A surface that mixes greasy side chains, charged groups and exposed strand backbone poses a chemical problem: a binder must cover the nonpolar parts without stranding the polar ones. Such a site, formed by helices and strands of a DUF1292 domain-containing protein from Eubacteriales, was the target of a 121-residue nanobody. All complexes were computer models, and the binding outcomes were predicted from them rather than measured.

Target sequence: MDGGIVMEHNPLMSFNDGLEITYSDLKHNNGEDYIILYFEKPNGKESGFNSAKLKYPGNTFSEVNGFNESEMEELMKHAAKTAPLALEFSKEDSVAEV

Starting nanobody: QVQLVESGGGSVQAGGSLRLSCAASGYTLSDYIVAWFRQAPGKGDERVAVILPEDDATNYADSVKGRFTISQDNAKNTVYLQMNSLKPEDTALYYCASYKVDARGKLLSNWGQGTQVTVSS

Folding the sequences together gives this model.
Amino acid sequence: MDGGIVMEHNPLMSFNDGLEITYSDLKHNNGEDYIILYFEKPNGKESGFNSAKLKYPGNTFSEVNGFNESEMEELMKHAAKTAPLALEFSKEDSVAEV
Amino acid sequence: QVQLVESGGGSVQAGGSLRLSCAASGYTLSDYIVAWFRQAPGKGDERVAVILPEDDATNYADSVKGRFTISQDNAKNTVYLQMNSLKPEDTALYYCASYKVDARGKLLSNWGQGTQVTVSS
Repeated sequence: MDGGIVMEHNPLMSFNDGLEITYSDLKHNNGEDYIILYFEKPNGKESGFNSAKLKYPGNTFSEVNGFNESEMEELMKHAAKTAPLALEFSKEDSVAEV
Repeated sequence: QVQLVESGGGSVQAGGSLRLSCAASGYTLSDYIVAWFRQAPGKGDERVAVILPEDDATNYADSVKGRFTISQDNAKNTVYLQMNSLKPEDTALYYCASYKVDARGKLLSNWGQGTQVTVSS
């Protein structure tokens, strides 16, 4: 099977402070299309990263590691600006042609 | 009223450089996410670079990482795509789009018409 590789961490945004936002391929569950946004940021320790997931639509965070409440509010601000775009990108990616 | 206009396209030999511009009129680009796309002959659209000018966040397609750089000049209300080490496979119509998420959470977009880039071997 030469095609159809599912990408779980598609690039979306890289920030100067080291935060990386990636998005999943388009997912479908119970008649709903959705994506997962992944947030990763170096925490200043050797090989250590803070991370979180956000389901969009719905804006539900899960698997939060290392980010405090203030940092999570900042992640939600980023998500508000970018998650609808990431969903659109995931739909475009799912029907892309050569 | 509102427009995005691309410029800077042209013909160049492989290994050369070009800088594309995406200039907005009628609105302030620094409030928007800006993306560059390209459409090569016989292929679908490829998203090559994205910038969030307010936060200075960027993203690049793997095919252009290390060669292309997206940047902004808010004074000129313009986003640039610097293209270095150009290859024949970079030949395409390049166009930009701006995106904003409104208060309802809806994605609003504006699109340019494109500028042609041709890279000869």

Residues were numbered sequentially along each chain, not by an antibody scheme. Every swap was in the binder, and each mutant was made from and compared with the working design, the best one so far.

A57V+N59L+G105F+L107M yielded a binder predicted to grip the target far less firmly than the starting design. Binder A57 had rested against target M13 and F15, N59 had hydrogen-bonded to the target's P11 backbone, G105 had grazed the site, and L107 had covered target P84, L85 and E88. Leucine could not supply that side-chain bond, and valine may have crowded the strand, but no reliable complex emerged to show which swap mattered.

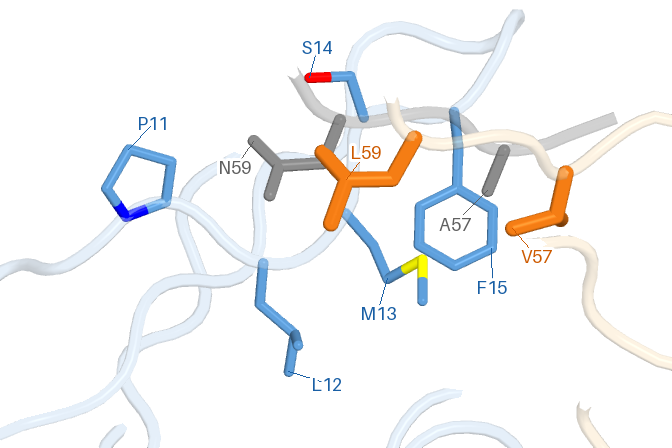
N59L and A57V beside target P11 to F15, with old side chains gray, new ones orange and target residues blue. Only one of the repeated predictions is pictured each time, with dashes for its possible hydrogen bonds; some don't hold up in repeat predictions, and the text doesn't count them.

The I33D+E54N+T58S+Y99L mutant was expected to bind much less strongly, and its placement was uncertain. It put a charge where binder I33 had met target T82 and L85, removed E54's salt bridge to target K81, and trimmed both T58 at the strand and Y99 over target L85. Any of these could have been costly.

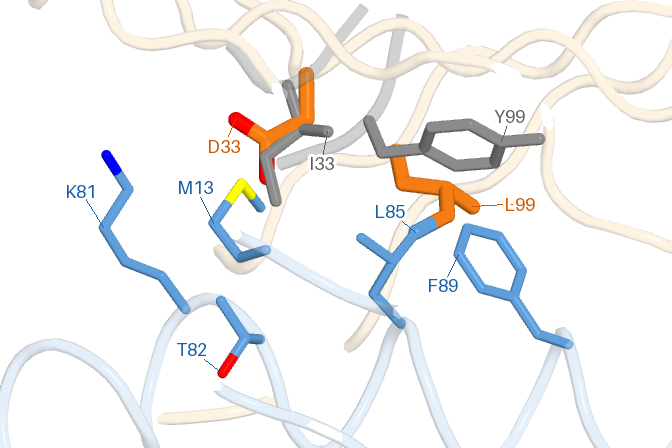
I33D and Y99L with target M13, K81, T82, L85 and F89.

A57Y+T58I was predicted to bind more weakly than the working design, again without a dependable pose. Binder T58 had paired backbone to backbone with target S14, and the added bulk, especially in place of the small A57, may have hindered that close approach.

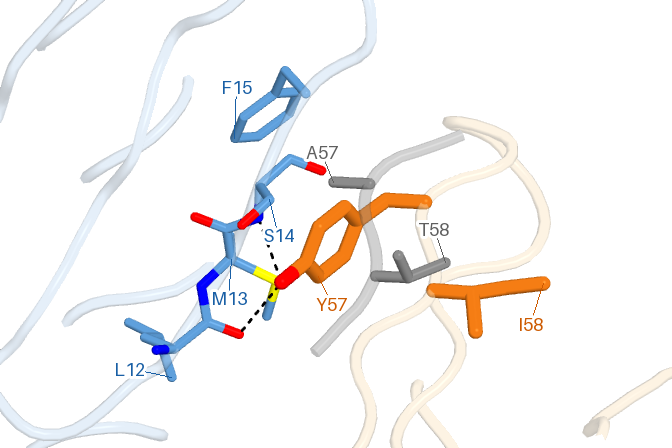
A57Y and T58I with target L12, M13, S14 and F15.

V50I+Y99E greatly weakened the predicted association and left no trustworthy complex. Binder V50 had touched target M13 and F89, and isoleucine was a modest enlargement. A carboxylate replacing the ring over target L85 seemed the likelier liability, although the swaps were not separated.

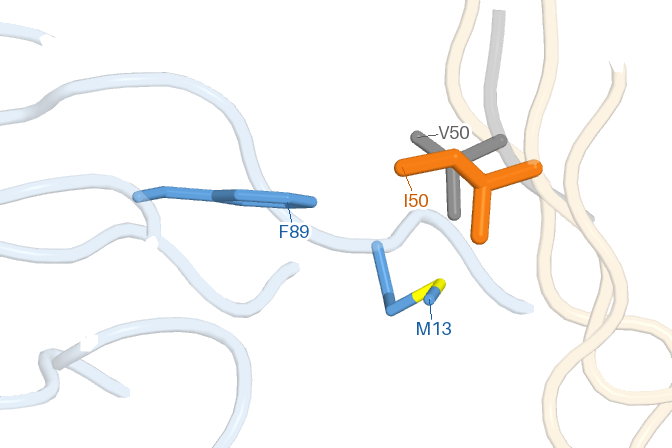
V50I with target M13 and F89.

Y32H+G105S gave a binder expected to hold on about as firmly, and was not kept. Neither residue at CDR1 position 32 made a steady contact, while S105 in CDR3, like glycine, only brushed target Y56 and P84.

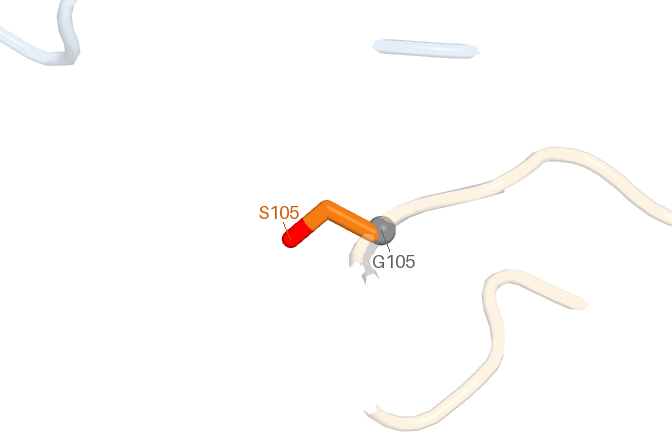
G105S, with no target residue near enough to be drawn.

The V50M+V101T mutant was predicted to bind far more strongly and became the working design. In CDR2, M50 retained target M13 and F89 and added L12, suggesting that a long, flexible side chain filled this nonpolar space better. In CDR3, T101 kept target P84 but gave up valine's contact with K81, and binder N59 lost its bond to target P11. Methionine's reach was a plausible, though unisolated, source of the gain.

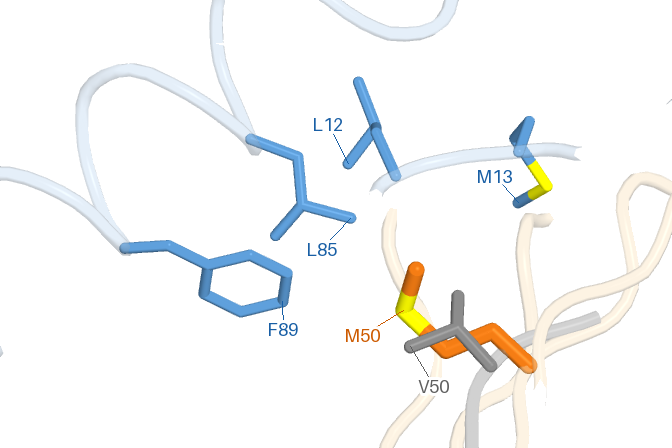
V50M with target L12, M13, L85 and F89.

With T58H+Y99M, predicted binding was much weaker than for the new working design. H58 preserved the backbone bond to target S14, and M99 still met L85. Binder L107 lost target E88, while D56 gained a hydrogen bond to target N16. These small shifts did not explain so large a drop.

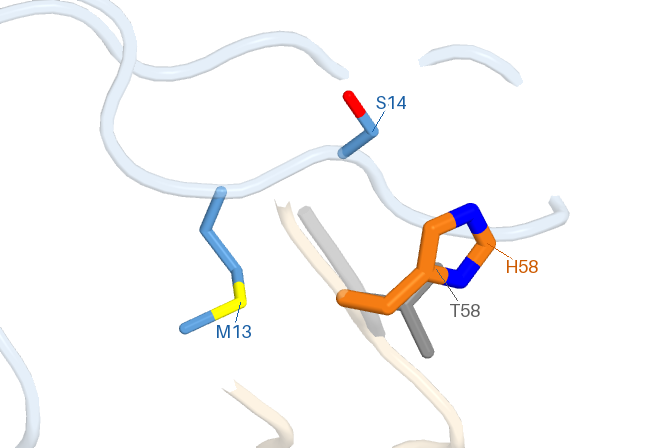
T58H with target M13 and S14.

A57Y+T101R sharply weakened the modelled association, and the nanobody adopted a different pose. Y57 left target M13 and F15 to hydrogen-bond with E88. R101 left target P84 for a hydrogen bond to Y23, contact with F89 and a salt bridge to D93. The new polar links apparently did not compensate for the original fit.

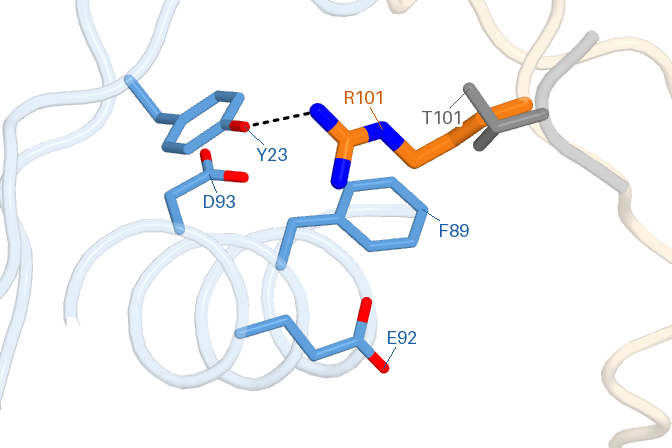
T101R with target Y23, F89, E92 and D93, the old binder overlaid on the new pose.

E54K+Y99L produced a binder predicted to grip far less firmly. K54 had no steady contact, having replaced the salt-bridge partner of target K81 with a like charge. L99 still touched target L85, and binder N59 gained a bond to the target's L12 backbone. Charge reversal and loss of the ring could both have contributed.

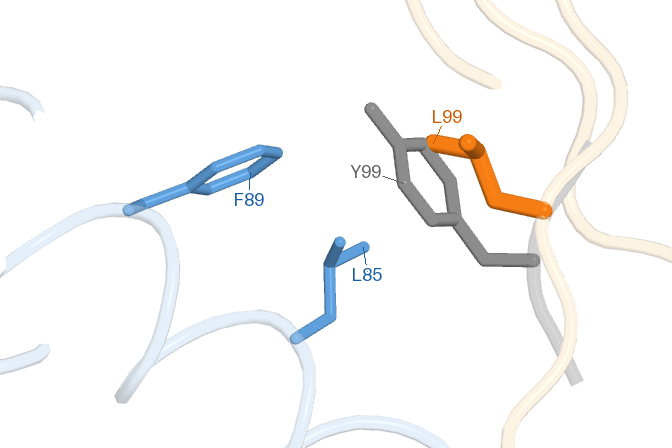
Y99L with target L85 and F89.

The D56N+N59Y mutant was predicted to bind more strongly, and both swaps were carried forward. Binder Y59 lay against target P11 and L12, where asparagine had reached only L12, and M50 added target L85. N56 skimmed target S14, F15 and N16, where aspartate had skimmed only N16. A broad ring plausibly suited this nonpolar stretch, though removing the charge may also have helped.

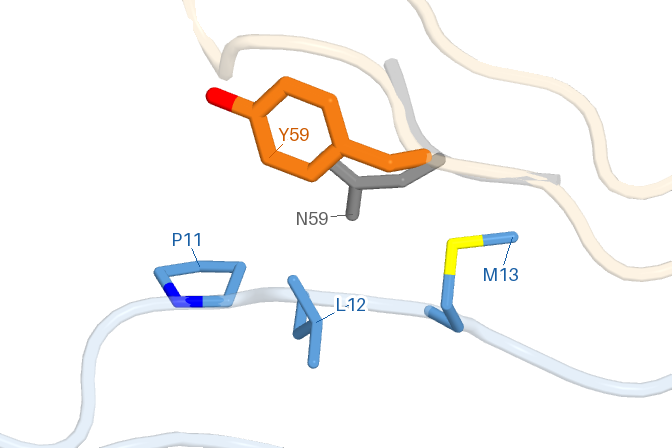
N59Y with target P11, L12 and M13.

For L52W+E54Q+G105I+L107M, predicted binding was far weaker and no pose could be trusted. Binder L52 and E54 had both engaged target K81, so the mutant added bulk beside that lysine while removing its countercharge. The swaps at 105 and 107 also altered the surface facing target P84, leaving the cause unresolved.

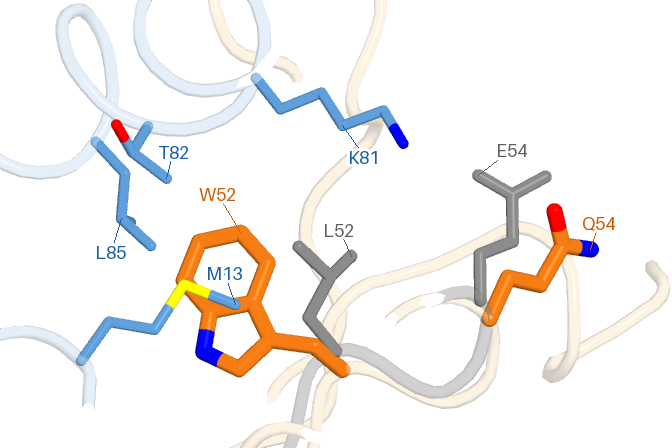
L52W and E54Q with target M13, K81, T82 and L85.

D55H+Y99V weakened the computed association. Binder D55 had touched target F15 and formed a salt bridge with K81, whereas H55 merely grazed N16. V99 scarcely reached target L85. Both positions thus gave up contact with little in return.

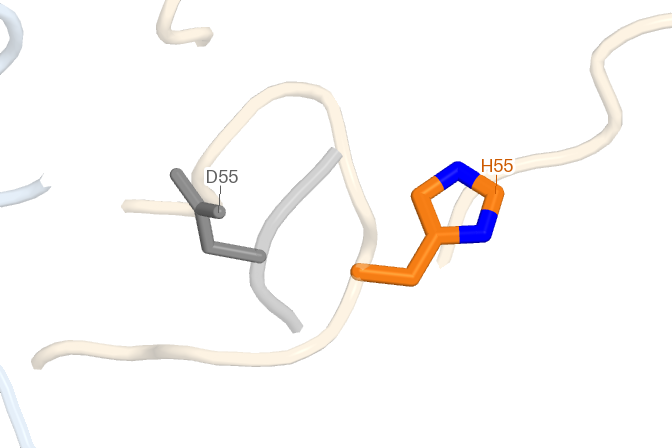
D55H, the old binder overlaid on the new pose, with no target residue near enough to be drawn.

L52S+P53V+D55M+G105M yielded a binder expected to grip more firmly, and it became the working design. M55 traded the salt bridge for contact spanning target F15, K81 and T82, while M105 reached target Y56, A80 and P84, a patch glycine had hardly touched. S52 gave up leucine's contact with target K81 and only brushed M13, and position 53 still had no steady partner. Binder N56 gained a backbone bond to target N16. The methionines offered the clearest explanation, but none of the four swaps was tested alone.

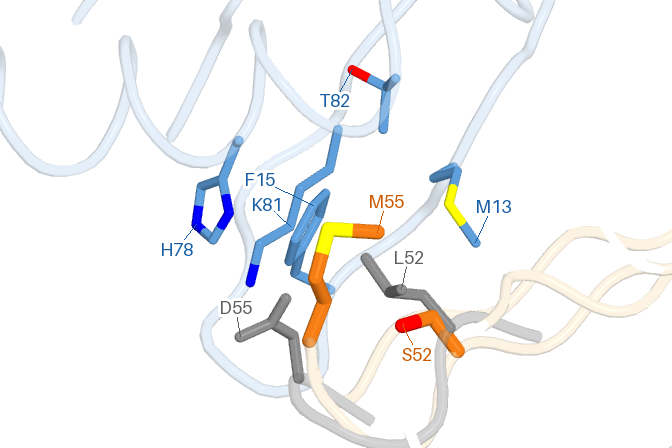
D55M and L52S with target M13, F15, H78, K81 and T82.

The Y99W+M105L mutant was expected to bind about as strongly and was not adopted. W99 covered target L85 and F89 as tyrosine now did, but L105 made no steady contact. Binder R47 exchanged its hydrogen bond to target Y23 for one to the L12 backbone, and T101 lost a bond to the target's K81 backbone. Either methionine's contacts mattered little or other changes offset their loss.

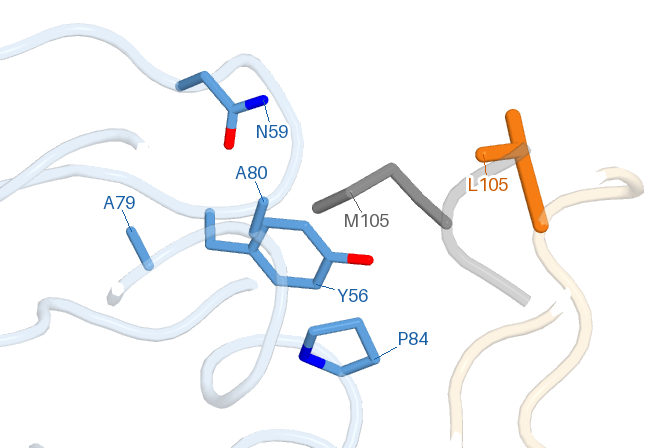
M105L with target Y56, N59, A79, A80 and P84.

M55W+M105L was predicted to bind more weakly than the working design. W55 kept target F15 and K81 and exchanged T82 for K77 and H78, while L105 only skimmed its patch. Binder D31 gained a bond to target K81, but M50 lost target M13 and N56 lost N16. Because the previous mutant had tolerated M105L, suspicion fell on the bulky tryptophan disturbing CDR2.

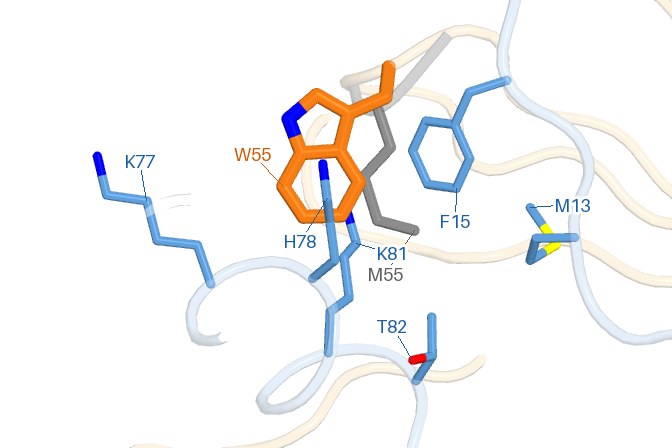
M55W with target M13, F15, K77, H78, K81 and T82.

S52T+T58P greatly weakened the predicted association. Proline, which has no backbone NH, lost the bond to target S14. Binder N56 also lost its backbone bond to target N16, and M55 came away from K81 and T82. Although T52 and binder I33 gained contact with target M13, the pattern suggested disrupted strand pairing.

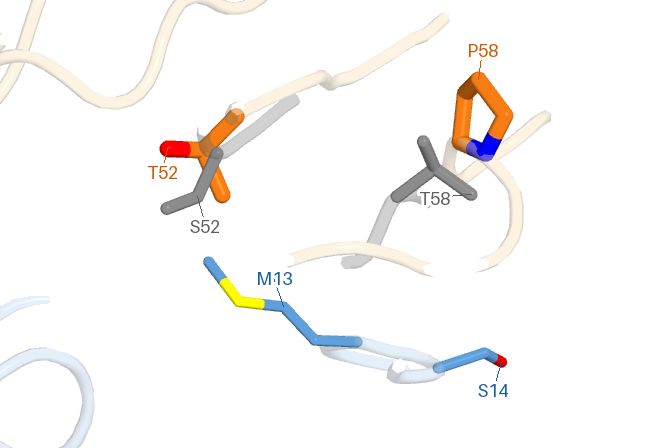
T58P and S52T with target M13 and S14.

The best design overall therefore carried V50M+L52S+P53V+D55M+D56N+N59Y+V101T+G105M. It had a confidently modelled interface and was predicted to bind far more strongly than the starting nanobody.

Final nanobody: QVQLVESGGGSVQAGGSLRLSCAASGYTLSDYIVAWFRQAPGKGDERVAMISVEMNATYYADSVKGRFTISQDNAKNTVYLQMNSLKPEDTALYYCASYKTDARMKLLSNWGQGTQVTVSS

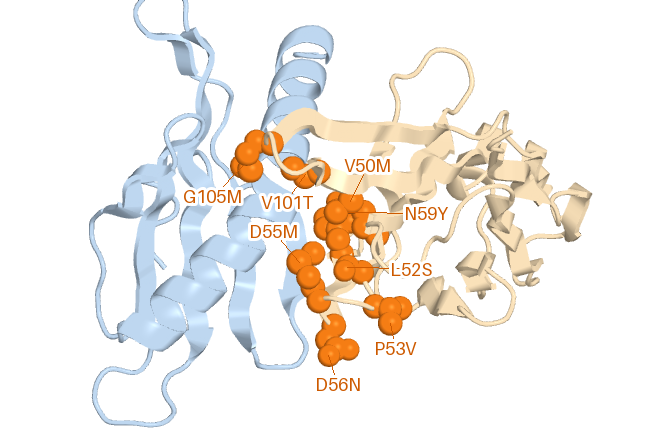
The final complex, with the target pale blue, the binder pale orange and side chains that differ from the start as orange spheres.

Taken together, the predictions favored a CDR2 that paired with the target backbone through N56 and T58, with a small A57 against target M13 and F15 and an aromatic Y59 over P11 and L12. They favored long, flexible nonpolar side chains at binder positions 50 and 55, and less clearly at 105, with a compact residue at 101. Binder I33, F37, Y99 and L107 covered the helical face around target P84, L85 and F89, while E54 supplied a countercharge for target K81 and R47 hydrogen-bonded to target P11 and Y23.

Position 99 appeared to need an aromatic ring, since only tryptophan replaced tyrosine without a predicted loss. The changes to avoid were removing the acid at 54, enlarging 57, replacing T58 (especially with proline), and placing tryptophan at 52 or 55 or arginine at 101. Because swaps always came in combination, these preferences remained inferences.